Substitutions in a minibinder against a Bacteroidota alpha/beta fold hydrolase

The target was an alpha/beta fold hydrolase from Bacteroidota.

Target sequence: MPVLHSKIIGNGYPFLILHGFLGSGDNWKTLGSQYTEEGFEVHLIDQRNHGRSFHSDEFNYDLLSEDLIAYMVQHGLPEAMVMGHSMGGKTAMQFACSHPERTKKLIVADIAPKYYPAHHQQIIEGLQSLDFDQIGSRGEADNQLSKKIKDFGTRQFLLKNLYWVDKAHMGFRFNLPVLAQKMGEIGENISSNALFRGPTLFIRGDRSEYVSLQDISEIERHFPSAILETVDAAGHWLHAENPEQFFDKTLAFIKS

Starting binder sequence: MTKYKLKGMKSKKEEAFYDTFYLVYFLIEDENGNRKTLTEMYDEDDADFETILKLGLEVIKNYR

A model of the two together, with the target as the first chain:
Amino acid sequence: MPVLHSKIIGNGYPFLILHGFLGSGDNWKTLGSQYTEEGFEVHLIDQRNHGRSFHSDEFNYDLLSEDLIAYMVQHGLPEAMVMGHSMGGKTAMQFACSHPERTKKLIVADIAPKYYPAHHQQIIEGLQSLDFDQIGSRGEADNQLSKKIKDFGTRQFLLKNLYWVDKAHMGFRFNLPVLAQKMGEIGENISSNALFRGPTLFIRGDRSEYVSLQDISEIERHFPSAILETVDAAGHWLHAENPEQFFDKTLAFIKS
Amino acid sequence: MTKYKLKGMKSKKEEAFYDTFYLVYFLIEDENGNRKTLTEMYDEDDADFETILKLGLEVIKNYR
């Protein structure tokens, strides 16, 4: 079983952080460093087909959860704090429900235990539109991408995944063909009978449509010890849009 | 293959979505005097002047 790539920072109790769709552990570097100052060993994990982790044609939340098991075994971690954002939050939910003994506390950022219709199509089409034969710099990649994706922050998030395949050609680190093909798996729900009784935080952006009041009953059914927090002036990218509140609220939960 | 020389460089610290990084703008010029700007991004941890210059000159050398 291939083992996920990670960057491990700090020393102390293990704290695993799982990025969202088309992200990587690098997305969490700044916040991760803050958690290390509070006495945690932070693992900034790249999920399969993302960042520097292995590529596979197989992609679903059961597999993403099993990758985390294999990761913990390889690193000698019997238990950890686990946090995930969006896709990573679904992985974290699936993992905690399947392996409650390995999950000290669960933090789920801006995703609920429900089905989400595919909504990444326009981003995927934008990424697929890049003509790498005509791209000789990050700026040239951004110029092409801006024709399809207008939001600067979204483009910089995506283009963080660029790397030099060879001296003359850039490409993406993530496995775009597989992620495009398996995009429907991102929206899948956890099992209807999934249950985790341990301490759990669901944290949402106040402007985000991902988690609503209608989701509370399903959250409580799967996670009876869950509490819900809201981050002011933030959408789906809450940890980036209001990192101070996100950090403060997650840390208060972790220490509670 | 057109050869380019570095004529200027400036950087801008940016914070977007998930990270703090530096956008670095390389002004380059070909043998005919035509100029363009190449944009690269560097992590904050790798954003010392010497490292950025070395990496940027390699990109410019290989620029198509």

All structures and binding effects described here were predicted by a model, and experiments might show something different.

1. The variant with F17W, Y63E and R64P came out behind the starting design in the prediction. Binder loop residue F17 had packed against target G153, T154, F157, W237 and A240. At the binder's tail, Y63 had hydrogen-bonded to target E140, and R64 to nearby target backbone. The variant could not be placed reliably. A bulkier ring, an acid near E140 and a proline unable to donate hydrogen bonds were all possible causes.

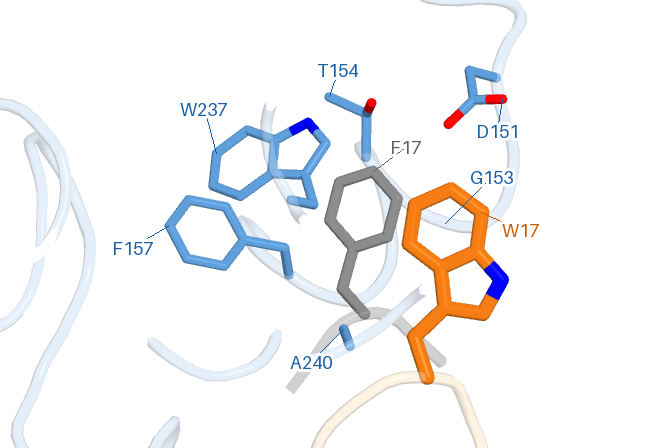
F17W beside target G153, F157, W237 and A240, with the old side chain gray, the new one orange and target residues blue. Throughout, dashed lines are the polar contacts of just the one model drawn; the text follows the consensus of the predictions, so the two can differ.

2. T39Q alone was predicted to be damaging. T39, in the binder's third strand, had formed backbone-to-backbone hydrogen bonds with target R138 and G139. Glutamine can make the same backbone bonds, so the contacts did not explain why this variant's binding mode was uncertain.

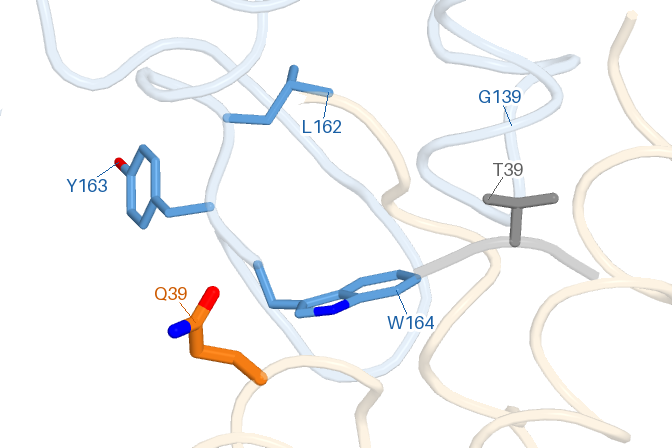
T39Q overlaid on the parent's pose, with target G139, L162, Y163 and W164.

3. Together, F17Y, M41Q and V59I came out behind in the prediction. Binder M41 had lain against target R138 and K160, and helix residue V59 against target W164. No dependable complex emerged. Adding polarity at 17 and 41 may have spoiled nonpolar packing, though the larger side chain at 59 could also have contributed.

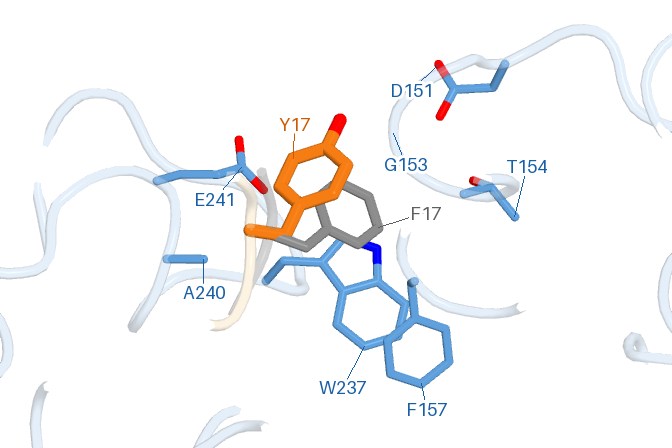
F17Y among target G153, T154, F157, W237 and A240.

4. The prediction put Y18F with T39N behind the parent. Binder loop residue Y18 had rested on target A240, while T39 paired with the target's backbone. The variant's position was unresolved, leaving open whether losing the tyrosine hydroxyl or replacing threonine with asparagine, which favors strands less, mattered more.

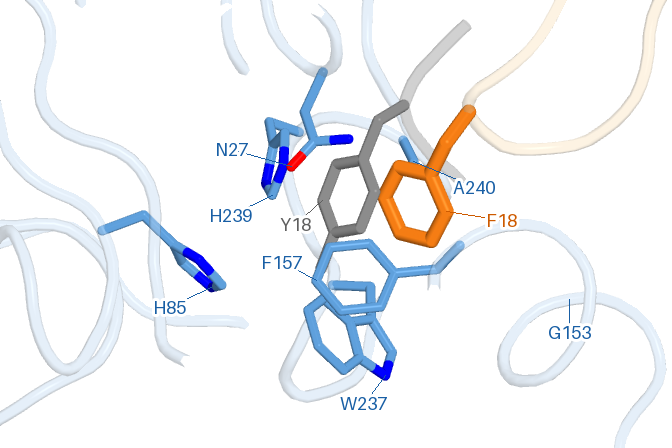
Y18F with target N27, F157, W237, H239 and A240.

5. E58L, Y63F and R64M were predicted to be damaging as a set. Binder helix residue E58 had only grazed target K167, but Y63 and R64 had tied the tail to target E140 and the backbone of F132, D133, I135 and A168. The model found no convincing arrangement, perhaps because the nonpolar replacements lacked hydrogen-bonding side chains.

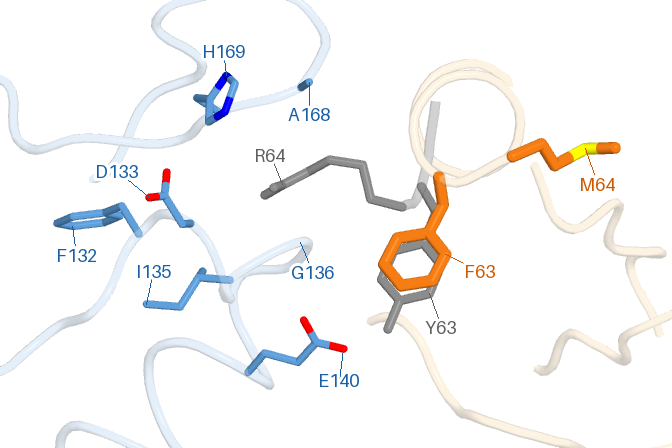
R64M and Y63F overlaid on the parent's pose, near target F132, D133, I135, E140 and A168.

6. With F21W alone, the binder came out behind in the prediction. F21, in its second strand, had packed against target Q156. The tryptophan variant had no well-defined placement, which suggested that the larger ring fitted this spot poorly.

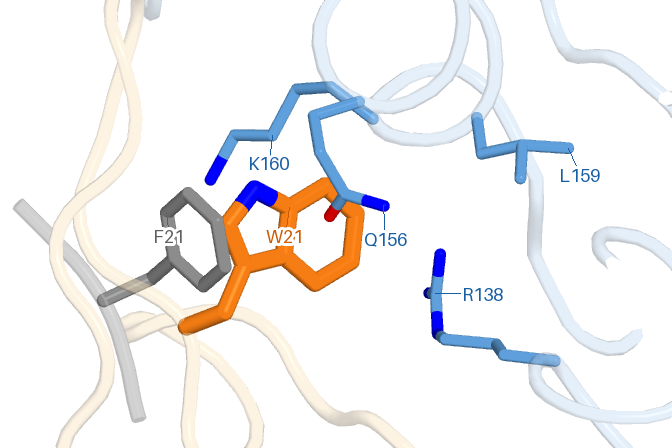
F21W beside target R138, Q156, L159 and K160.

7. Y18N was predicted to be advantageous. Binder Y18 had packed against target A240, and asparagine kept that contact while also reaching target P243. The smaller side chain may have let the loop settle more easily in this particular design. This variant became the parent.

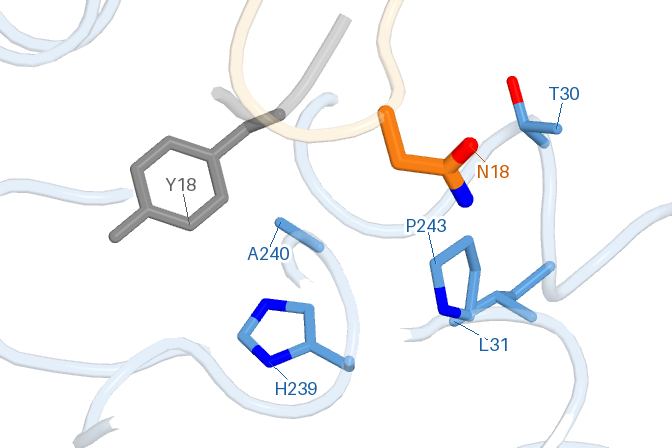
Y18N in superimposed designs, with target T30, L31, H239, A240 and P243.

8. Combining E14I and R64Y left the variant far behind in the prediction. E14, in the binder's first strand, had merely brushed target F152, whereas R64 had hydrogen-bonded to the backbone of target F132 and D133. The complex became uncertain. Arginine is well suited to binding backbone carbonyls, so its removal was a plausible cause, although E14I was not tested separately.

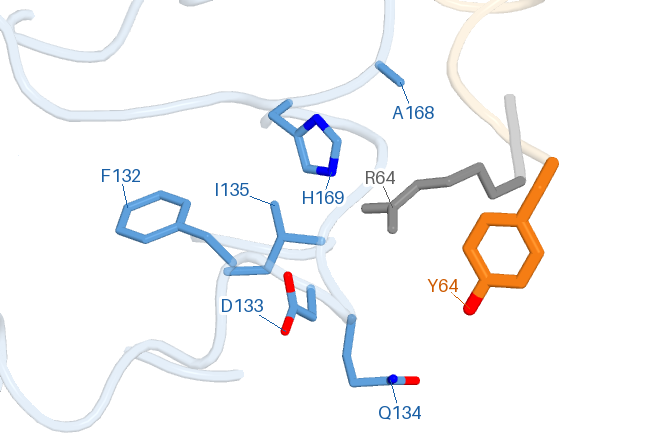
R64Y overlaid on the parent's pose, near target F132, D133, I135 and A168.

9. F17D, L23I and E40Q together were predicted to be severely damaging. Binder F17 had covered the patch around target F157 and W237, L23 had made marginal contact with target Q156, and E40 had hydrogen-bonded to the backbone of target R138. No reliable pose remained. Burying a charged aspartate against aromatic rings would be costly, but the other substitutions could have shared the blame.

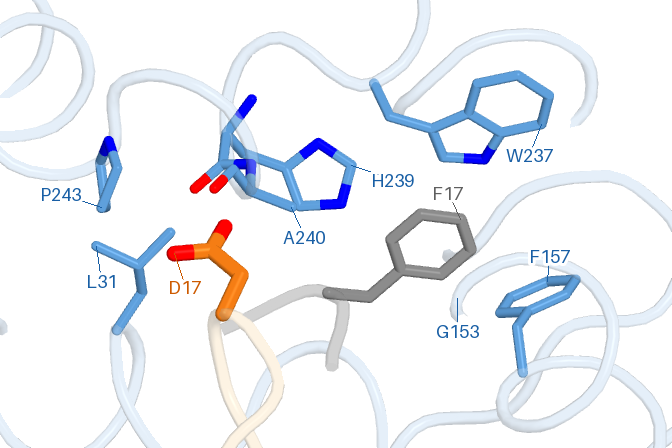
F17D overlaid on the parent's pose, with target G153, F157, W237 and A240.

10. The variant carrying L38Q, T39E and D45W came out far behind in the prediction. In the parent, binder L38 packed on target S137, T39 paired with target R138 and G139, and loop residue D45 formed a salt bridge with target K29. The variant could not be docked with confidence. Tryptophan could not replace that charge pair, and the other substitutions made the pairing strand more polar, so several causes were possible.

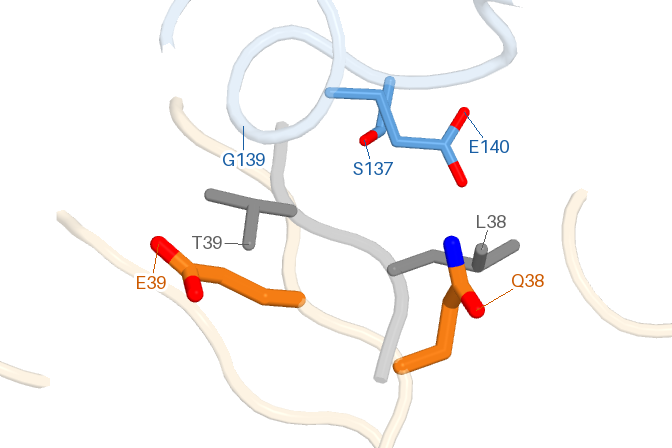
T39E and L38Q beside target S137, G139 and E140.

11. On its own, E40M was predicted to be severely damaging. Binder E40, in the third strand, had hydrogen-bonded to the backbone of target R138. A carboxylate accepts such bonds readily, whereas methionine's sulfur does so poorly. The variant lacked a trustworthy pose, suggesting that this polar anchor was important.

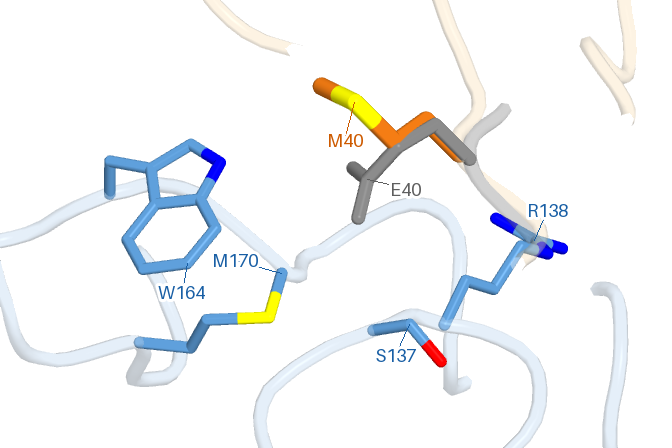
E40M with target S137, R138, W164 and M170.

12. The prediction placed F17E with L38N far behind the parent. Binder F17 had packed on target F157, W237 and their neighbors, and L38 on target S137. Both hydrophobic side chains gave way to polar ones, and no clear binding mode survived. Lost nonpolar packing was a likely reason, though neither position was isolated.

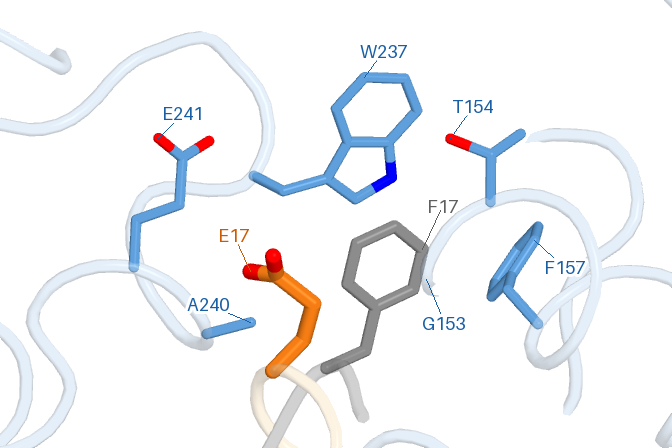
F17E overlaid on the parent's pose, among target G153, T154, F157, W237 and A240.

13. D19Y and T39L were jointly predicted to be very damaging. D19, in the binder's second strand, had formed a salt bridge with target K160, and T39 had lain against target G139 while pairing with the backbone there. The variant's placement was unreliable. Removing the acid near a lysine may have hurt, as may the leucine.

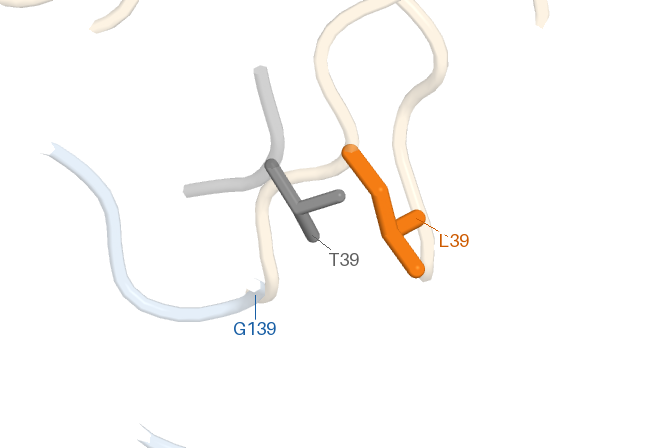
T39L next to target G139.

14. The variant with D19E and T39Q came out ahead in the prediction. Binder D19 had paired with target K160, but the longer E19 packed against target N27, K29 and T30, hydrogen-bonding to the backbone of K29 and T30 and to the T30 side chain. Q39 preserved the backbone pairing with target R138 and G139. Elsewhere, binder D45 gained a salt bridge with target K7, while binder D43 lost its bridge to K160. Since T39Q had been unfavorable in the starting design, the glutamate's new bonds seemed the likelier source of the gain, but D19E was never tested alone. Both substitutions were carried forward.

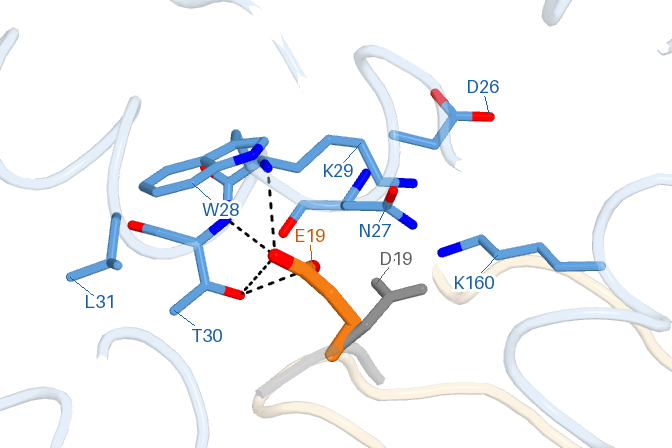
D19E with target N27, K29, T30 and K160.

15. E19R fell far behind the new parent in the prediction. Binder E19 had accepted hydrogen bonds from target K29 and T30. Arginine is a donor and would also bring positive charge close to K29, which probably explained why the model no longer settled on a complex.

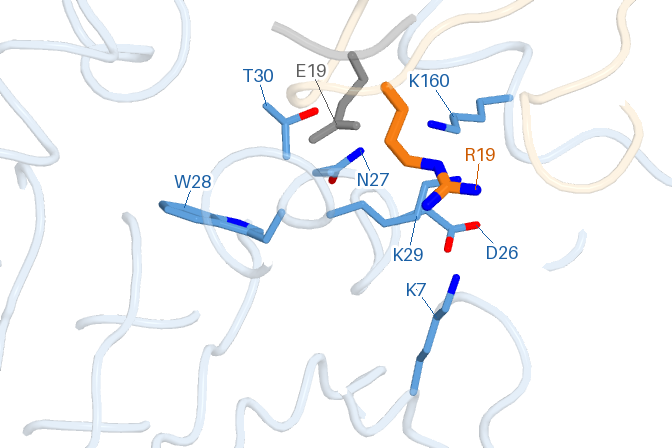
E19R overlaid on the parent's pose, near target N27, K29, T30 and K160.

16. G8S, A16V and N18Y were predicted to be advantageous together. In the binder's first strand, position 8 had no consistent target contact before or after, while V16 packed against target G153 and Q156, which alanine had only skimmed. The restored Y18 kept N18's backbone hydrogen bond to target T30 and its packing on A240 and P243, and added packing on target T30 and L31 and a hydrogen bond to Q34. Binder F17 lost contact with target T154, binder M41 with target Q156, and binder D43 lost a salt bridge to target K29. Tyrosine had earlier fared worse than asparagine, so its value may have depended on its neighbors, including E19; no substitution could be credited alone. All three entered the parent.

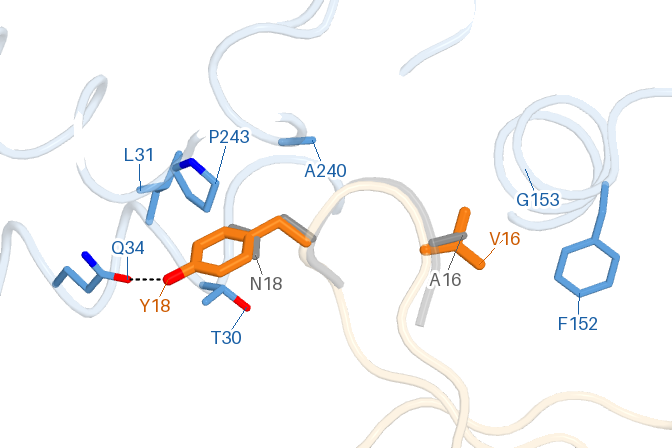
N18Y and A16V with target T30, L31, Q34, G153, A240 and P243.

17. E14S with D43N came out behind in the prediction. Binder S14 gave up E14's faint contact with target F152, and loop residue 43 shifted from grazing target K29 to grazing D26 and K160. Binder M41 regained packing on target Q156, but binder Q39 lost a hydrogen bond to target R138, and binder D45 its salt bridge to target K29. These indirect losses may have accounted for the setback, so the parent was kept.

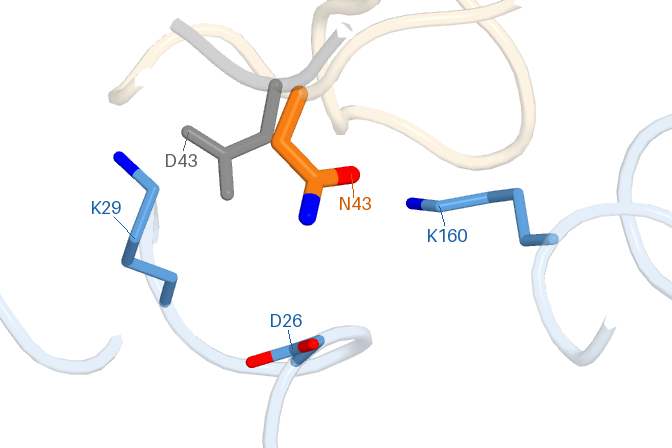
D43N beside target D26, K29 and K160.

The best design was variant 16, which differed from the start by G8S, A16V, D19E and T39Q. It came out far ahead of the starting design in the prediction, with a confidently modelled interface.

Final binder sequence: MTKYKLKSMKSKKEEVFYETFYLVYFLIEDENGNRKTLQEMYDEDDADFETILKLGLEVIKNYR

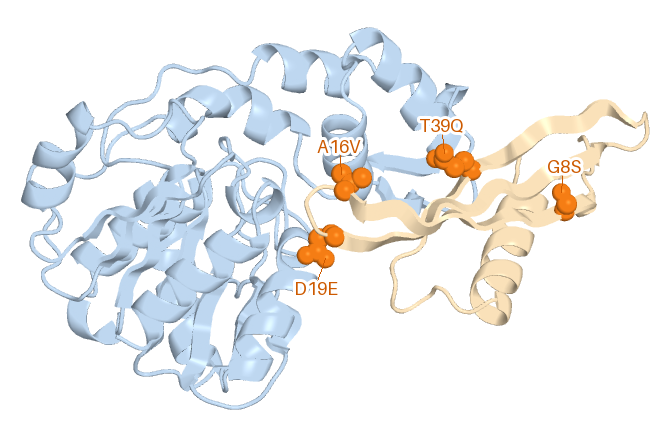
The final complex, with the target pale blue, the binder pale orange and side chains that differ from the start as orange spheres.

Against this target, the predictions favored a binder that joined hydrophobic packing to hydrogen bonds with the target's backbone. Binder F17 covered target F157, W237 and A240, and every variant replacing it fell behind, although all carried other substitutions. Nearby, the favored design had valine at 16 against target G153 and Q156, phenylalanine at 21 against Q156, and tyrosine at 18 reaching target L31 and Q34, though asparagine at 18 had been preferred in an earlier setting.

The clearest polar preferences were for glutamate at binder position 19, against target K29 and T30, and at 40, against the backbone of target R138. Position 39 paired with target R138 and G139 through its backbone, using threonine or, in the later designs, glutamine, and was flanked by packing from binder L38 and M41. The favored design also kept D45 near target K7 and K29, V59 against target W164, and a hydrogen-bonding tail of Y63 and R64.

The predictions argued most directly against tryptophan at 21, arginine at 19 and methionine at 40. Evidence from combined substitutions also discouraged placing an acid at 17 or removing the tail's hydrogen-bond donors.